Redesigning a minibinder for a MarR-type domain

The target is an HTH marR-type domain-containing protein from a marine metagenome.

Target sequence: MECGELIKQYLLNLLVVFRKNIRGQKYTLQQILILATIPDKGMDLTSLAEKIGVDNSTVTRLVDGMVRLDLVDKKKSYLDKRITIVSLTEKGDQTSEEIEKKLDIIGEEIFNQISMEHQNDIKESLLSFHWALLKYNNKV

Starting minibinder: QRRRRLRREAMRRFTDIAEELLAADRRRRERNGEDDDEGEELFTEADFLALYRAIQREVEEAQ

Predicted starting complex, target first:
């Protein structure tokens, strides 16, 4: 199986895993990913768009929807009023922590399918793949 | 709960540091006019893995 086909299969299967585990949740996958991305200090809206791989108009629509759900707040940067900062609300932070807890459980359950002797090698391979993804996304 | 939050913050810090070091190395190459495929990498895969292990040791020692 070529690497591109393998990556496609991993993407498709990961989407199924996440969809099955958020079934019955009132939040979309994109909202869940945004909650997992925003740090405790908040982040600027343009950086959020880049981190989740969407354009500025798309991230604005997503964030405005999440403001209406009381998951995030928008405000202008104190240092530069042209910059919009997105931060988690108390409800958003609690929701993000619940999501992170579910992701930890899912990760453990997936790794338990792997033989004990291979788990460390797989973790190292995933780290190398993470490096490759970061480097690919860093190209000019 | 506290252990999960500590690990999550450590992984966020690891990724942020790695991304900044990659971006800084790219900016250095651009200032020097170096080709992408021929310039010396100052932040390598080995450095990335060493950073991960160092941060994991910090988390384990804090528990």
């Amino acid at each position: 199986m070529e690497c591109g086909e393998l990556i496609k299969q991993y993407l498709l299967n990961l989407l199924v895993v996440f969809r099955k585990n958020i079934r019955g949740q009132k939040y979309t996958l994109q909202q869940i990913l945004i909650l997992a991305t925003i740090p405790d200090k908040g982040m600027d809206l343009t950086s959020l768009a880049e981190k989740i791989g969407v354009d500025n108009s798309t991230v604005t629509r997503l964030v405005d929807g999440m403001v209406r759900l009381d998951l995030v707040d928008k405000k202008k940067s104190y240092l530069d009023k042209r910059i919009t900062i997105v931060s988690l609300t108390e409800k958003g932070d609690q929701t993000s922590e619940e999501i992170e807890k579910k992701l930890d459980i899912i990760g453990e359950e997936i790794f338990n399918q792997i033989s004990m002797e291979h788990q460390n090698d797989i973790k190292e391979s995933l780290l190398s793949f993470h490096w490759a993804l970061l480097k690919y996304n860093n190209k000019v | 709960q506290r252990r999960r939050r500590l690990r999550r913050e450590a992984m966020r810090r690891f990724t942020d540091i790695a991304e900044e070091l990659l971006a800084a190395d790219r900016r250095r190459r651009e200032r020097n006019g170096e080709d992408d495929d021929e310039g010396e990498e100052l932040f390598t895969e080995a450095d990335f893995l060493a950073l991960y292990r160092a941060i994991q040791r910090e988390v384990e020692e804090a528990q």

Every structure and outcome here is a computed prediction, and none rests on a binding measurement.

The first candidate carries E45R, in the binder's second helix, and leaves predicted affinity about the same. Glutamate and arginine both hydrogen-bond to target S128 and lie against W131. Since reversing the charge makes so little difference, a long polar side chain may be all this spot needs. The starting design remains the running best.

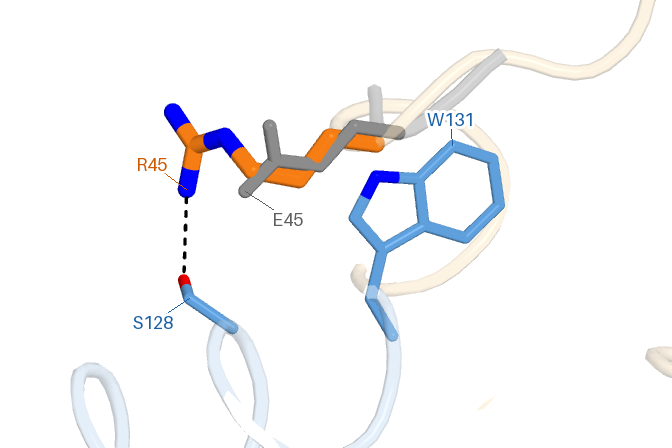
E45R beside target S128 and W131, with the old side chain in gray, the new one in orange and target residues in blue. Here and below, any dashes link polar atoms that lie close in one sampled model; the text goes by what most predictions agree on, which may be fewer bonds.

E19D, in the binder's first helix, is expected to reduce affinity. The glutamate forms a salt bridge with target K51 and rests against L134. Aspartate, one methylene shorter, keeps the bridge but loses the leucine, so that nonpolar contact probably matters in this design. E19 stays.

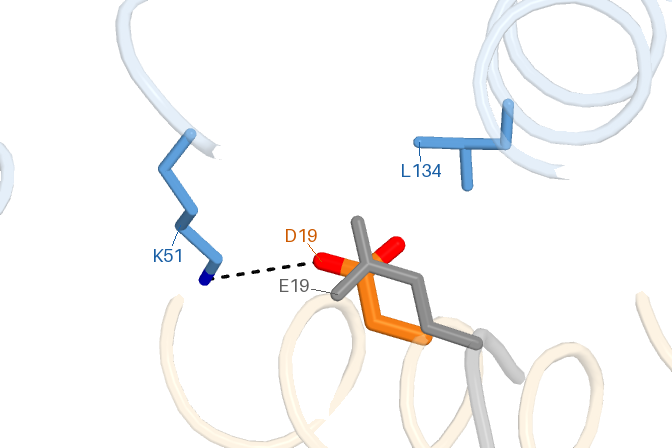
E19D with target K51 and L134.

The replacement L22N brings a large predicted loss. The binder's leucine, also in the first helix, sits against target W131, L134 and N138, with a backbone hydrogen bond to N138. With asparagine, no reliable bound arrangement emerges. A small polar amide is presumably a poor partner for the tryptophan and leucine surface, and L22 is kept.

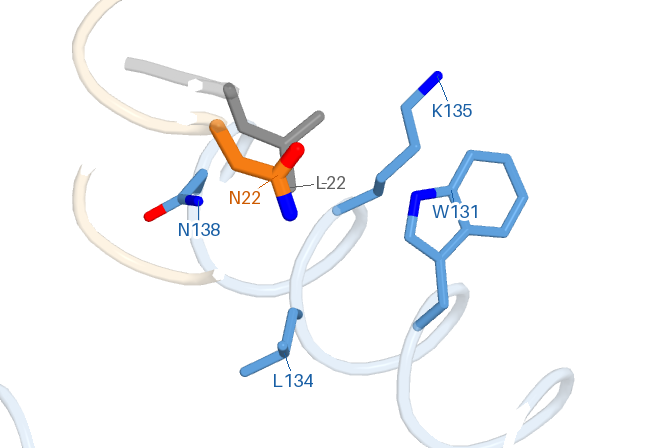
L22N with target W131, L134, K135 and N138.

With R12L, the candidate outperforms the running best in silico. In the binder's first helix, arginine touches target P39, whereas leucine touches both P39 and T37, and its branched hydrocarbon plausibly suits the proline ring and threonine methyl. Nearby, binder R7 gains a salt bridge to target D104 and R8 gains one to D40, while R4 loses some contact with D104 and approaches the like-charged K101. The benefit may therefore extend beyond the leucine itself. This candidate becomes the running best.

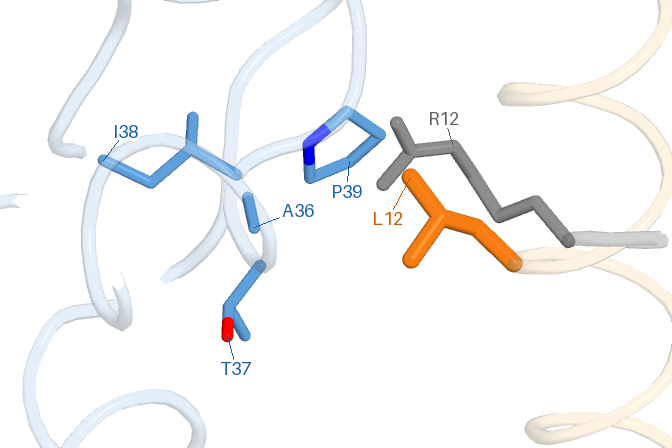
R12L with target A36, T37, I38 and P39.

E19N is expected to reduce affinity sharply. Binder E19 bridges to target K51 and touches L134, and the asparagine variant cannot be placed on the target with confidence. Asparagine is both shorter and uncharged, so it may give up more than aspartate did, with nothing in this design to compensate. It is not adopted.

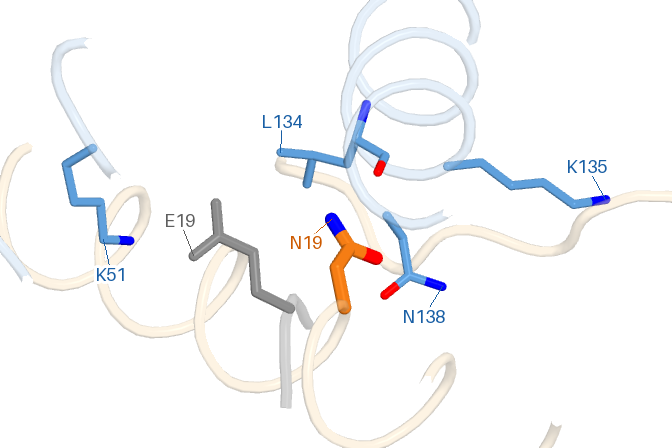
E19N, laid onto the earlier design's pose, with target K51, L134, K135 and N138.

A large predicted loss follows from R26F. The arginine, late in the binder's first helix, touches target N138 and hydrogen-bonds to its backbone. A phenyl ring cannot donate that bond, which may matter in this setting, but the variant's placement is too uncertain to show the cause. R26 stays in the running best.

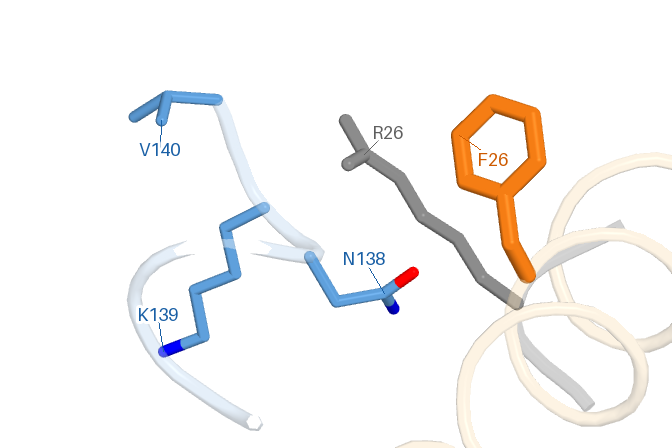
R26F, laid onto the earlier design's pose, with target N138, K139 and V140.

The next candidate pairs E19N with L49F and underperforms badly in silico. It alters the binder's contact with target K51 and L134, along with a second-helix leucine that touches L127, and yields no trustworthy complex. Because E19N alone already does this, the result says little about L49F. The pair is set aside.

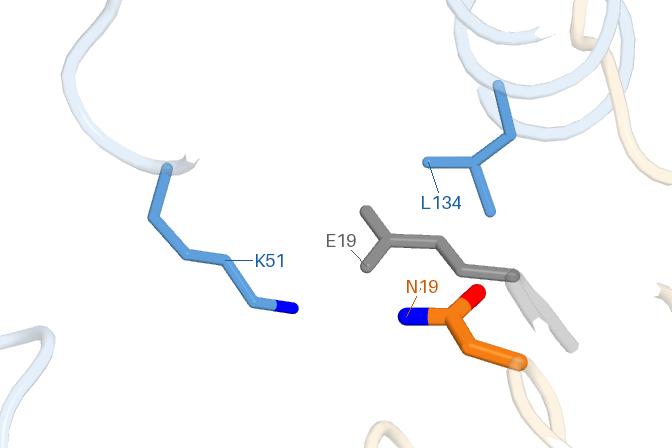
E19N, laid onto the earlier design's pose, with target K51 and L134.

R5N, R7K and Y52V together give a large predicted loss. Early in the first helix, binder R5 forms salt bridges with target D40, D93 and E97, and R7 with D104; in the second helix, Y52 rests on L127. The variant has no dependable bound structure. Removing a positive charge from an acidic patch and shrinking an aromatic residue could each hurt, but their effects cannot be separated. None is kept.

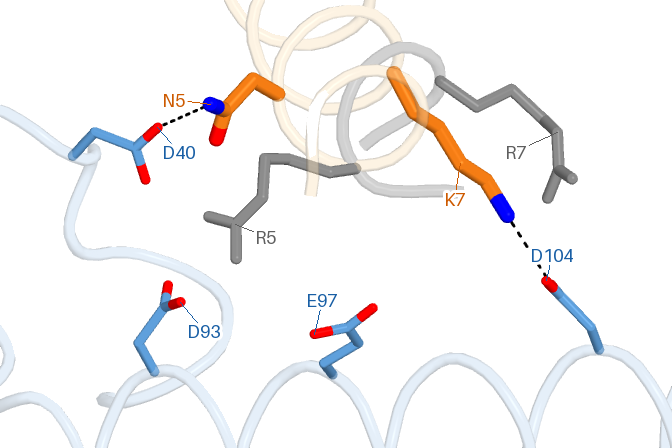
R5N and R7K with target D40, D93, E97 and D104.

Combining R7F, E41D and Y52H is expected to reduce affinity greatly. The original binder residues bridge to target D104, bridge to K135 from the connecting loop, and touch L127, respectively. The replacements remove a charge, shorten an acid and make a ring more polar. With the new complex left uncertain, no single one can be blamed, and the running best is unchanged.

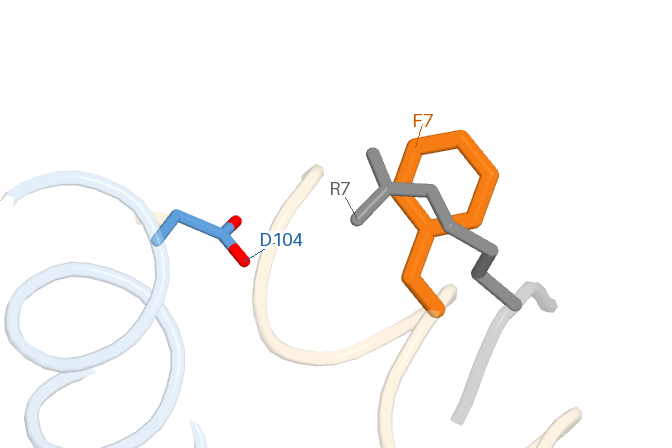
R7F, laid onto the earlier design's pose, with target D104.

A candidate with R8V, D16E and F48L falls far short of the running best in silico. Binder R8, in the first helix, hydrogen-bonds to the backbone of target L35 and I38, bridges to D40 and lies along E100. D16 pairs with target K51, and F48, in the second helix, lies against H130, W131 and L134. No convincing complex forms in the model. Valine lacks arginine's reach and side-chain donors, making it a reasonable suspect, though the other replacements may contribute. All are dropped.

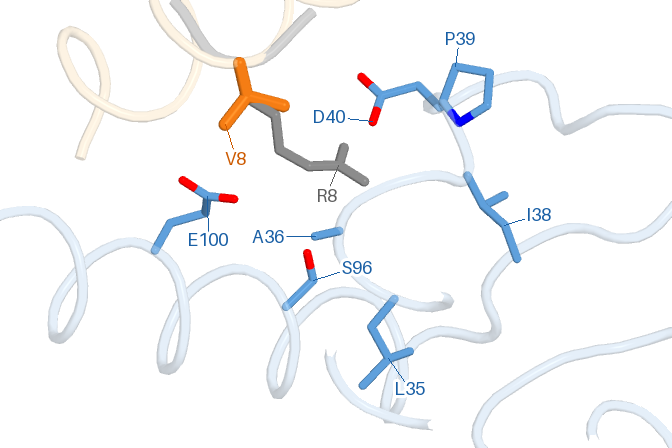
R8V, laid onto the earlier design's pose, with target L35, I38, D40 and E100 among the residues drawn.

For R5G, R8D and L22Y, the prediction is a large loss. The binder shifts on the target, and neither G5 nor D8 holds a lasting contact where the arginines engaged the acidic patch. Binder R4 also loses target K101, and E9 loses P39. Y22 still meets target W131, K135 and N138, but gives up L134 and the backbone hydrogen bond. Charge repulsion from D8 and the tyrosine's bulk are both plausible contributors. The candidate is discarded.

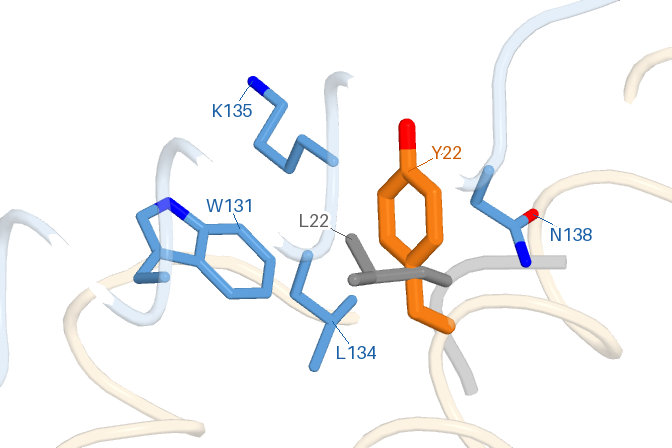
L22Y with target W131, L134, K135 and N138.

A23K, D36P and L42N together are expected to enhance affinity. In the binder's first helix, A23 has a backbone hydrogen bond to target N138, while K23 only grazes E50 and N138. In the loop, P36 gives up the aspartate's contact with target K139, which binder D37 takes over, and position 42 has no persistent contact before or after. These contacts do not explain the gain, although proline might stiffen the loop. All three enter the running best.

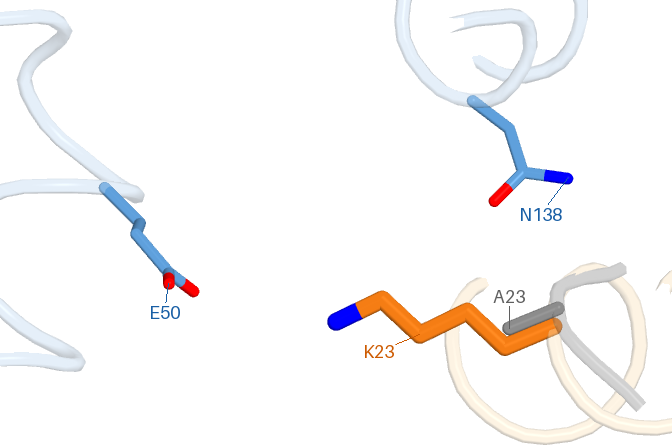
A23K with target E50 and N138.

The set Q1S, R26F and L49F produces a predicted gain. At the binder's N-terminus, a faint contact with target E97 becomes a backbone hydrogen bond. F26 trades the arginine's hydrogen bond, by now to the backbone of target K139, for contact with K135, N138, K139 and V140; lysine's hydrocarbon stem can make a good surface for a ring. F49 extends the leucine's contact with target L127 to E124 and S128. Binder E19 and K23 also settle against N138, and D37 now forms a salt bridge with K139. R26F was damaging alone in an earlier design, so its effect appears to depend on its surroundings, and credit belongs to the set. All three are carried forward.

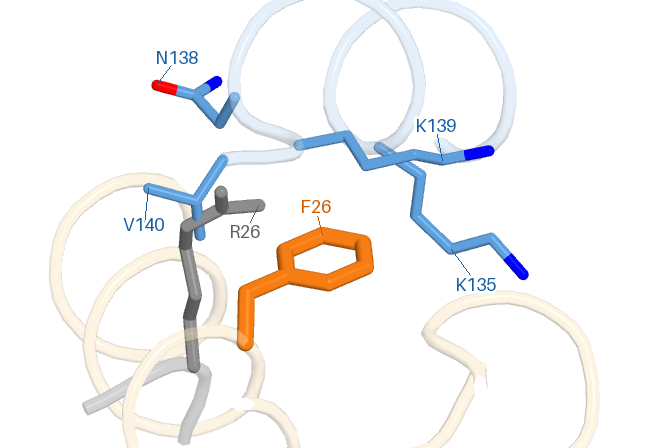
R26F with target K135, N138, K139 and V140.

E19N combined with F48Y outperforms the running best in silico. Binder N19 gives up the salt bridge to target K51 and the contact with L134, and hydrogen-bonds to N138. Y48 also leaves L134, but keeps its ring against target L127, H130 and W131 and adds hydrogen bonds to H130 and the L127 backbone. The hydroxyl may supply an anchor that the earlier N19 candidates lacked, though other positions have changed since then too. Both replacements join the running best.

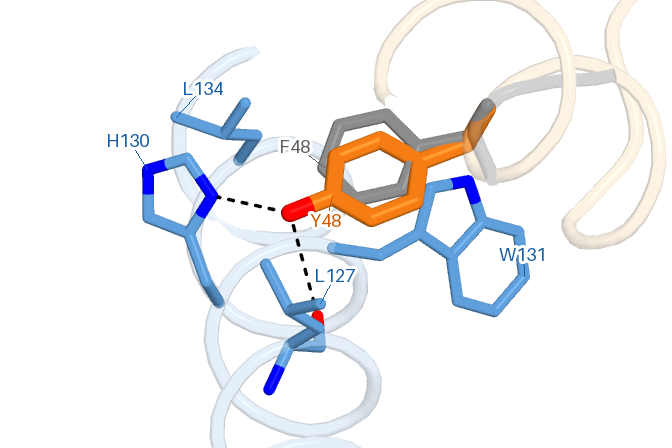
F48Y with target L127, H130, W131 and L134.

E9L with L22M is expected to reduce affinity substantially. In the first helix, binder E9 touches target P39 and D40 and hydrogen-bonds to the D40 backbone, despite their like charges. Leucine removes the repulsion but retains only a contact with D40. M22 keeps target L134 and K135 and exchanges N138 for W131. Binder R4 also loses its bridge to E97, F26 loses N138 and P36 loses K139, while F49 gains E124. Loosening at both ends of the helix may explain the result, and neither replacement is kept.

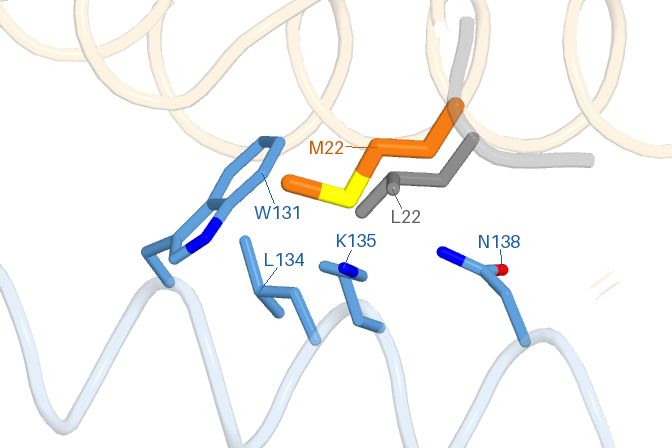
L22M with target W131, L134, K135 and N138.

R8P, T15S and Y52F lead to a large predicted loss. Binder R8 by now engages target S96 as well as L35, I38, D40 and E100. T15, in the same helix, only brushes target H130 and L134, and Y52 rests on L127. The variant cannot be positioned reliably. Proline is the likeliest cause, since it lacks arginine's donors and disrupts helices, but this candidate does not isolate it. The running best stands.

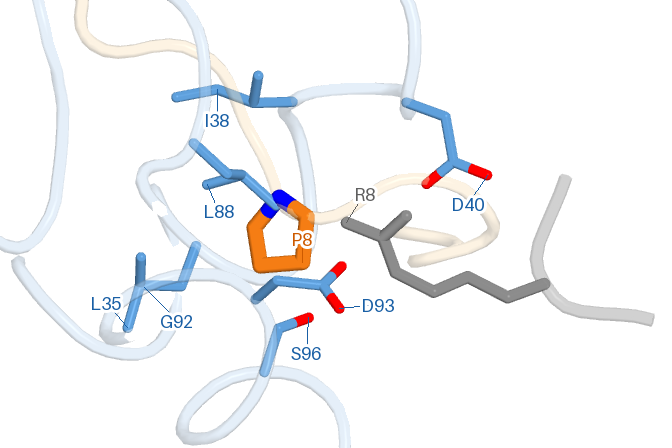
R8P, laid onto the earlier design's pose, with target L35, I38, D40 and S96 among the residues drawn.

The reversal Y48F underperforms by a wide margin in silico. It removes only the binder hydroxyl, and with it the means for the side chain to hydrogen-bond to target H130 and the L127 backbone; the bound arrangement becomes uncertain. This isolates the tyrosine's value in the current design. Phenylalanine served alongside E19, but every candidate pairing it with N19 fares badly, suggesting that N19 depends on Y48. The tyrosine stays.

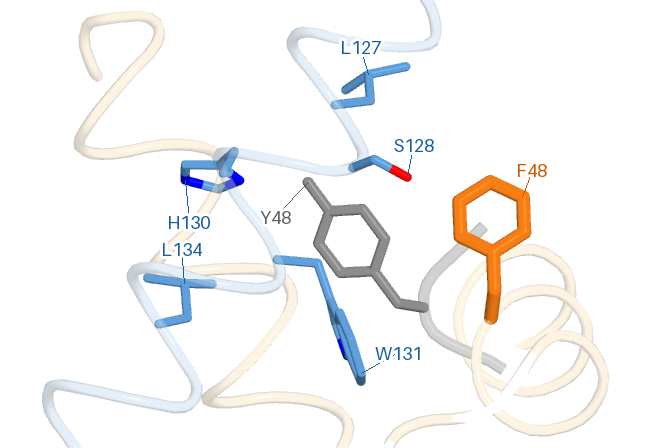
Y48F, laid onto the earlier design's pose, with target L127, S128, H130, W131 and L134.

With R8K and K23R, predicted affinity is essentially unchanged. Binder K8 preserves the hydrogen bonds to target S96 and the L35 and I38 backbone, and touches A36 and E100, but loses the salt bridges to D40 and E100. R23 keeps the salt bridge that K23 now makes with target E50 and adds a hydrogen bond to N138. Either long basic residue seems workable at both sites, although opposing effects could cancel. The running best is retained.

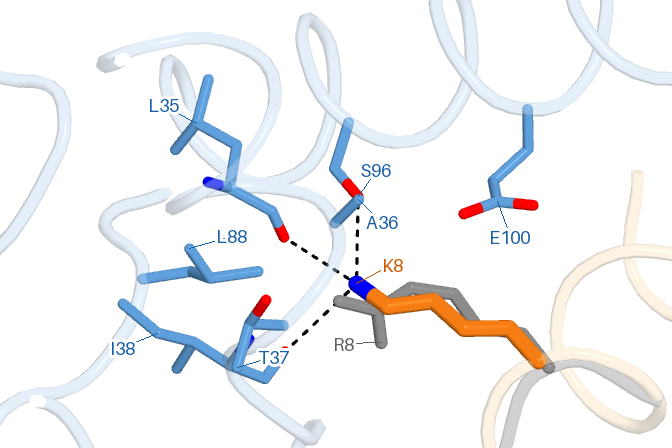
R8K with target L35, A36, I38, S96 and E100 among the residues drawn.

R8Y, E9K and D16E amount to a large predicted loss. Binder Y8 still reaches target S96 and E100, but loses the backbone hydrogen bonds and salt bridges. K9 gains a bridge to target D40 while losing P39 and the backbone bond. E16 abandons target K51 and only skims K41. Binder R4 loses E97 and E100, and R5 loses D40. The new charge pair apparently cannot make up for this wider unravelling, and the candidate is not adopted.

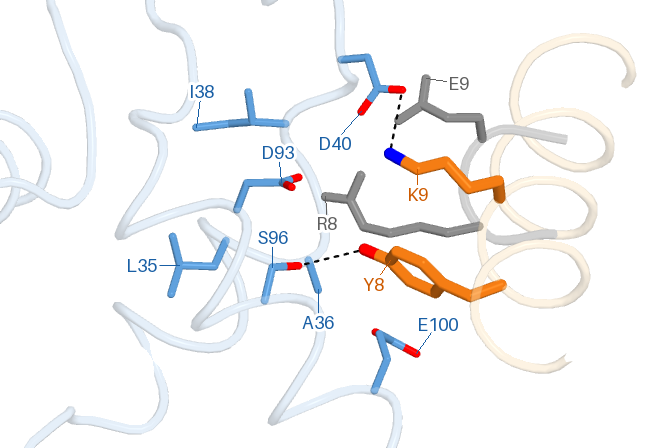
R8Y and E9K with target L35, I38, D40, S96 and E100 among the residues drawn.

The best design overall is the one that gained E19N and F48Y, and it also carries Q1S, R12L, A23K, R26F, D36P, L42N and L49F. It far outperforms the starting design in silico, and its interface is predicted with confidence.

Final sequence: SRRRRLRREAMLRFTDIANELLKADFRRRERNGEDPDEGEENFTEADYFALYRAIQREVEEAQ

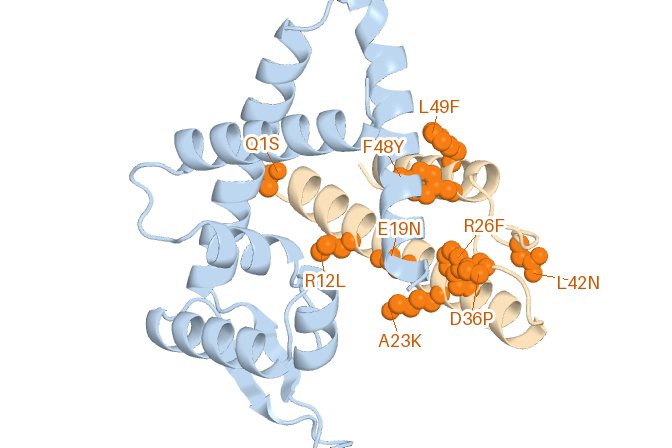
The whole final complex, with the target in pale blue, the binder in pale orange and side chains that differ from the start as orange spheres.

The predictions favor a binder whose first helix begins with basic residues: R4, R5, R7 and R8 face the target's acidic D40, D93, E97, E100 and D104. Position 8 appears to need a long, positive hydrogen-bond donor that reaches the backbone of target L35 and I38. Further along, the favored design has leucine at 12 against target T37 and P39, aspartate at 16 for K51, and a basic residue at 23 for E50.

Around the target's C-terminal helix, the predictions favor nonpolar contact backed by well-placed hydrogen bonds. Binder L22 lies against target L134, K135 and N138, F26 lies alongside it, and the loop acids D37 and E41 meet K139 and K135. Binder Y48 needs its hydroxyl for target H130 and the L127 backbone, at least when N19 is present, while F49 and Y52 cover L127. Position 45 accepts either glutamate or arginine.

The predictions argue against asparagine at binder position 22, aspartate at 19, and N19 without Y48. Stripping the positive charge from 5 or 8, or putting tyrosine or methionine at 22, also looks risky, though these were only tried in combination. F26 and N19 are favored only in the context of the replacements that accompany them, so neither should be transferred alone.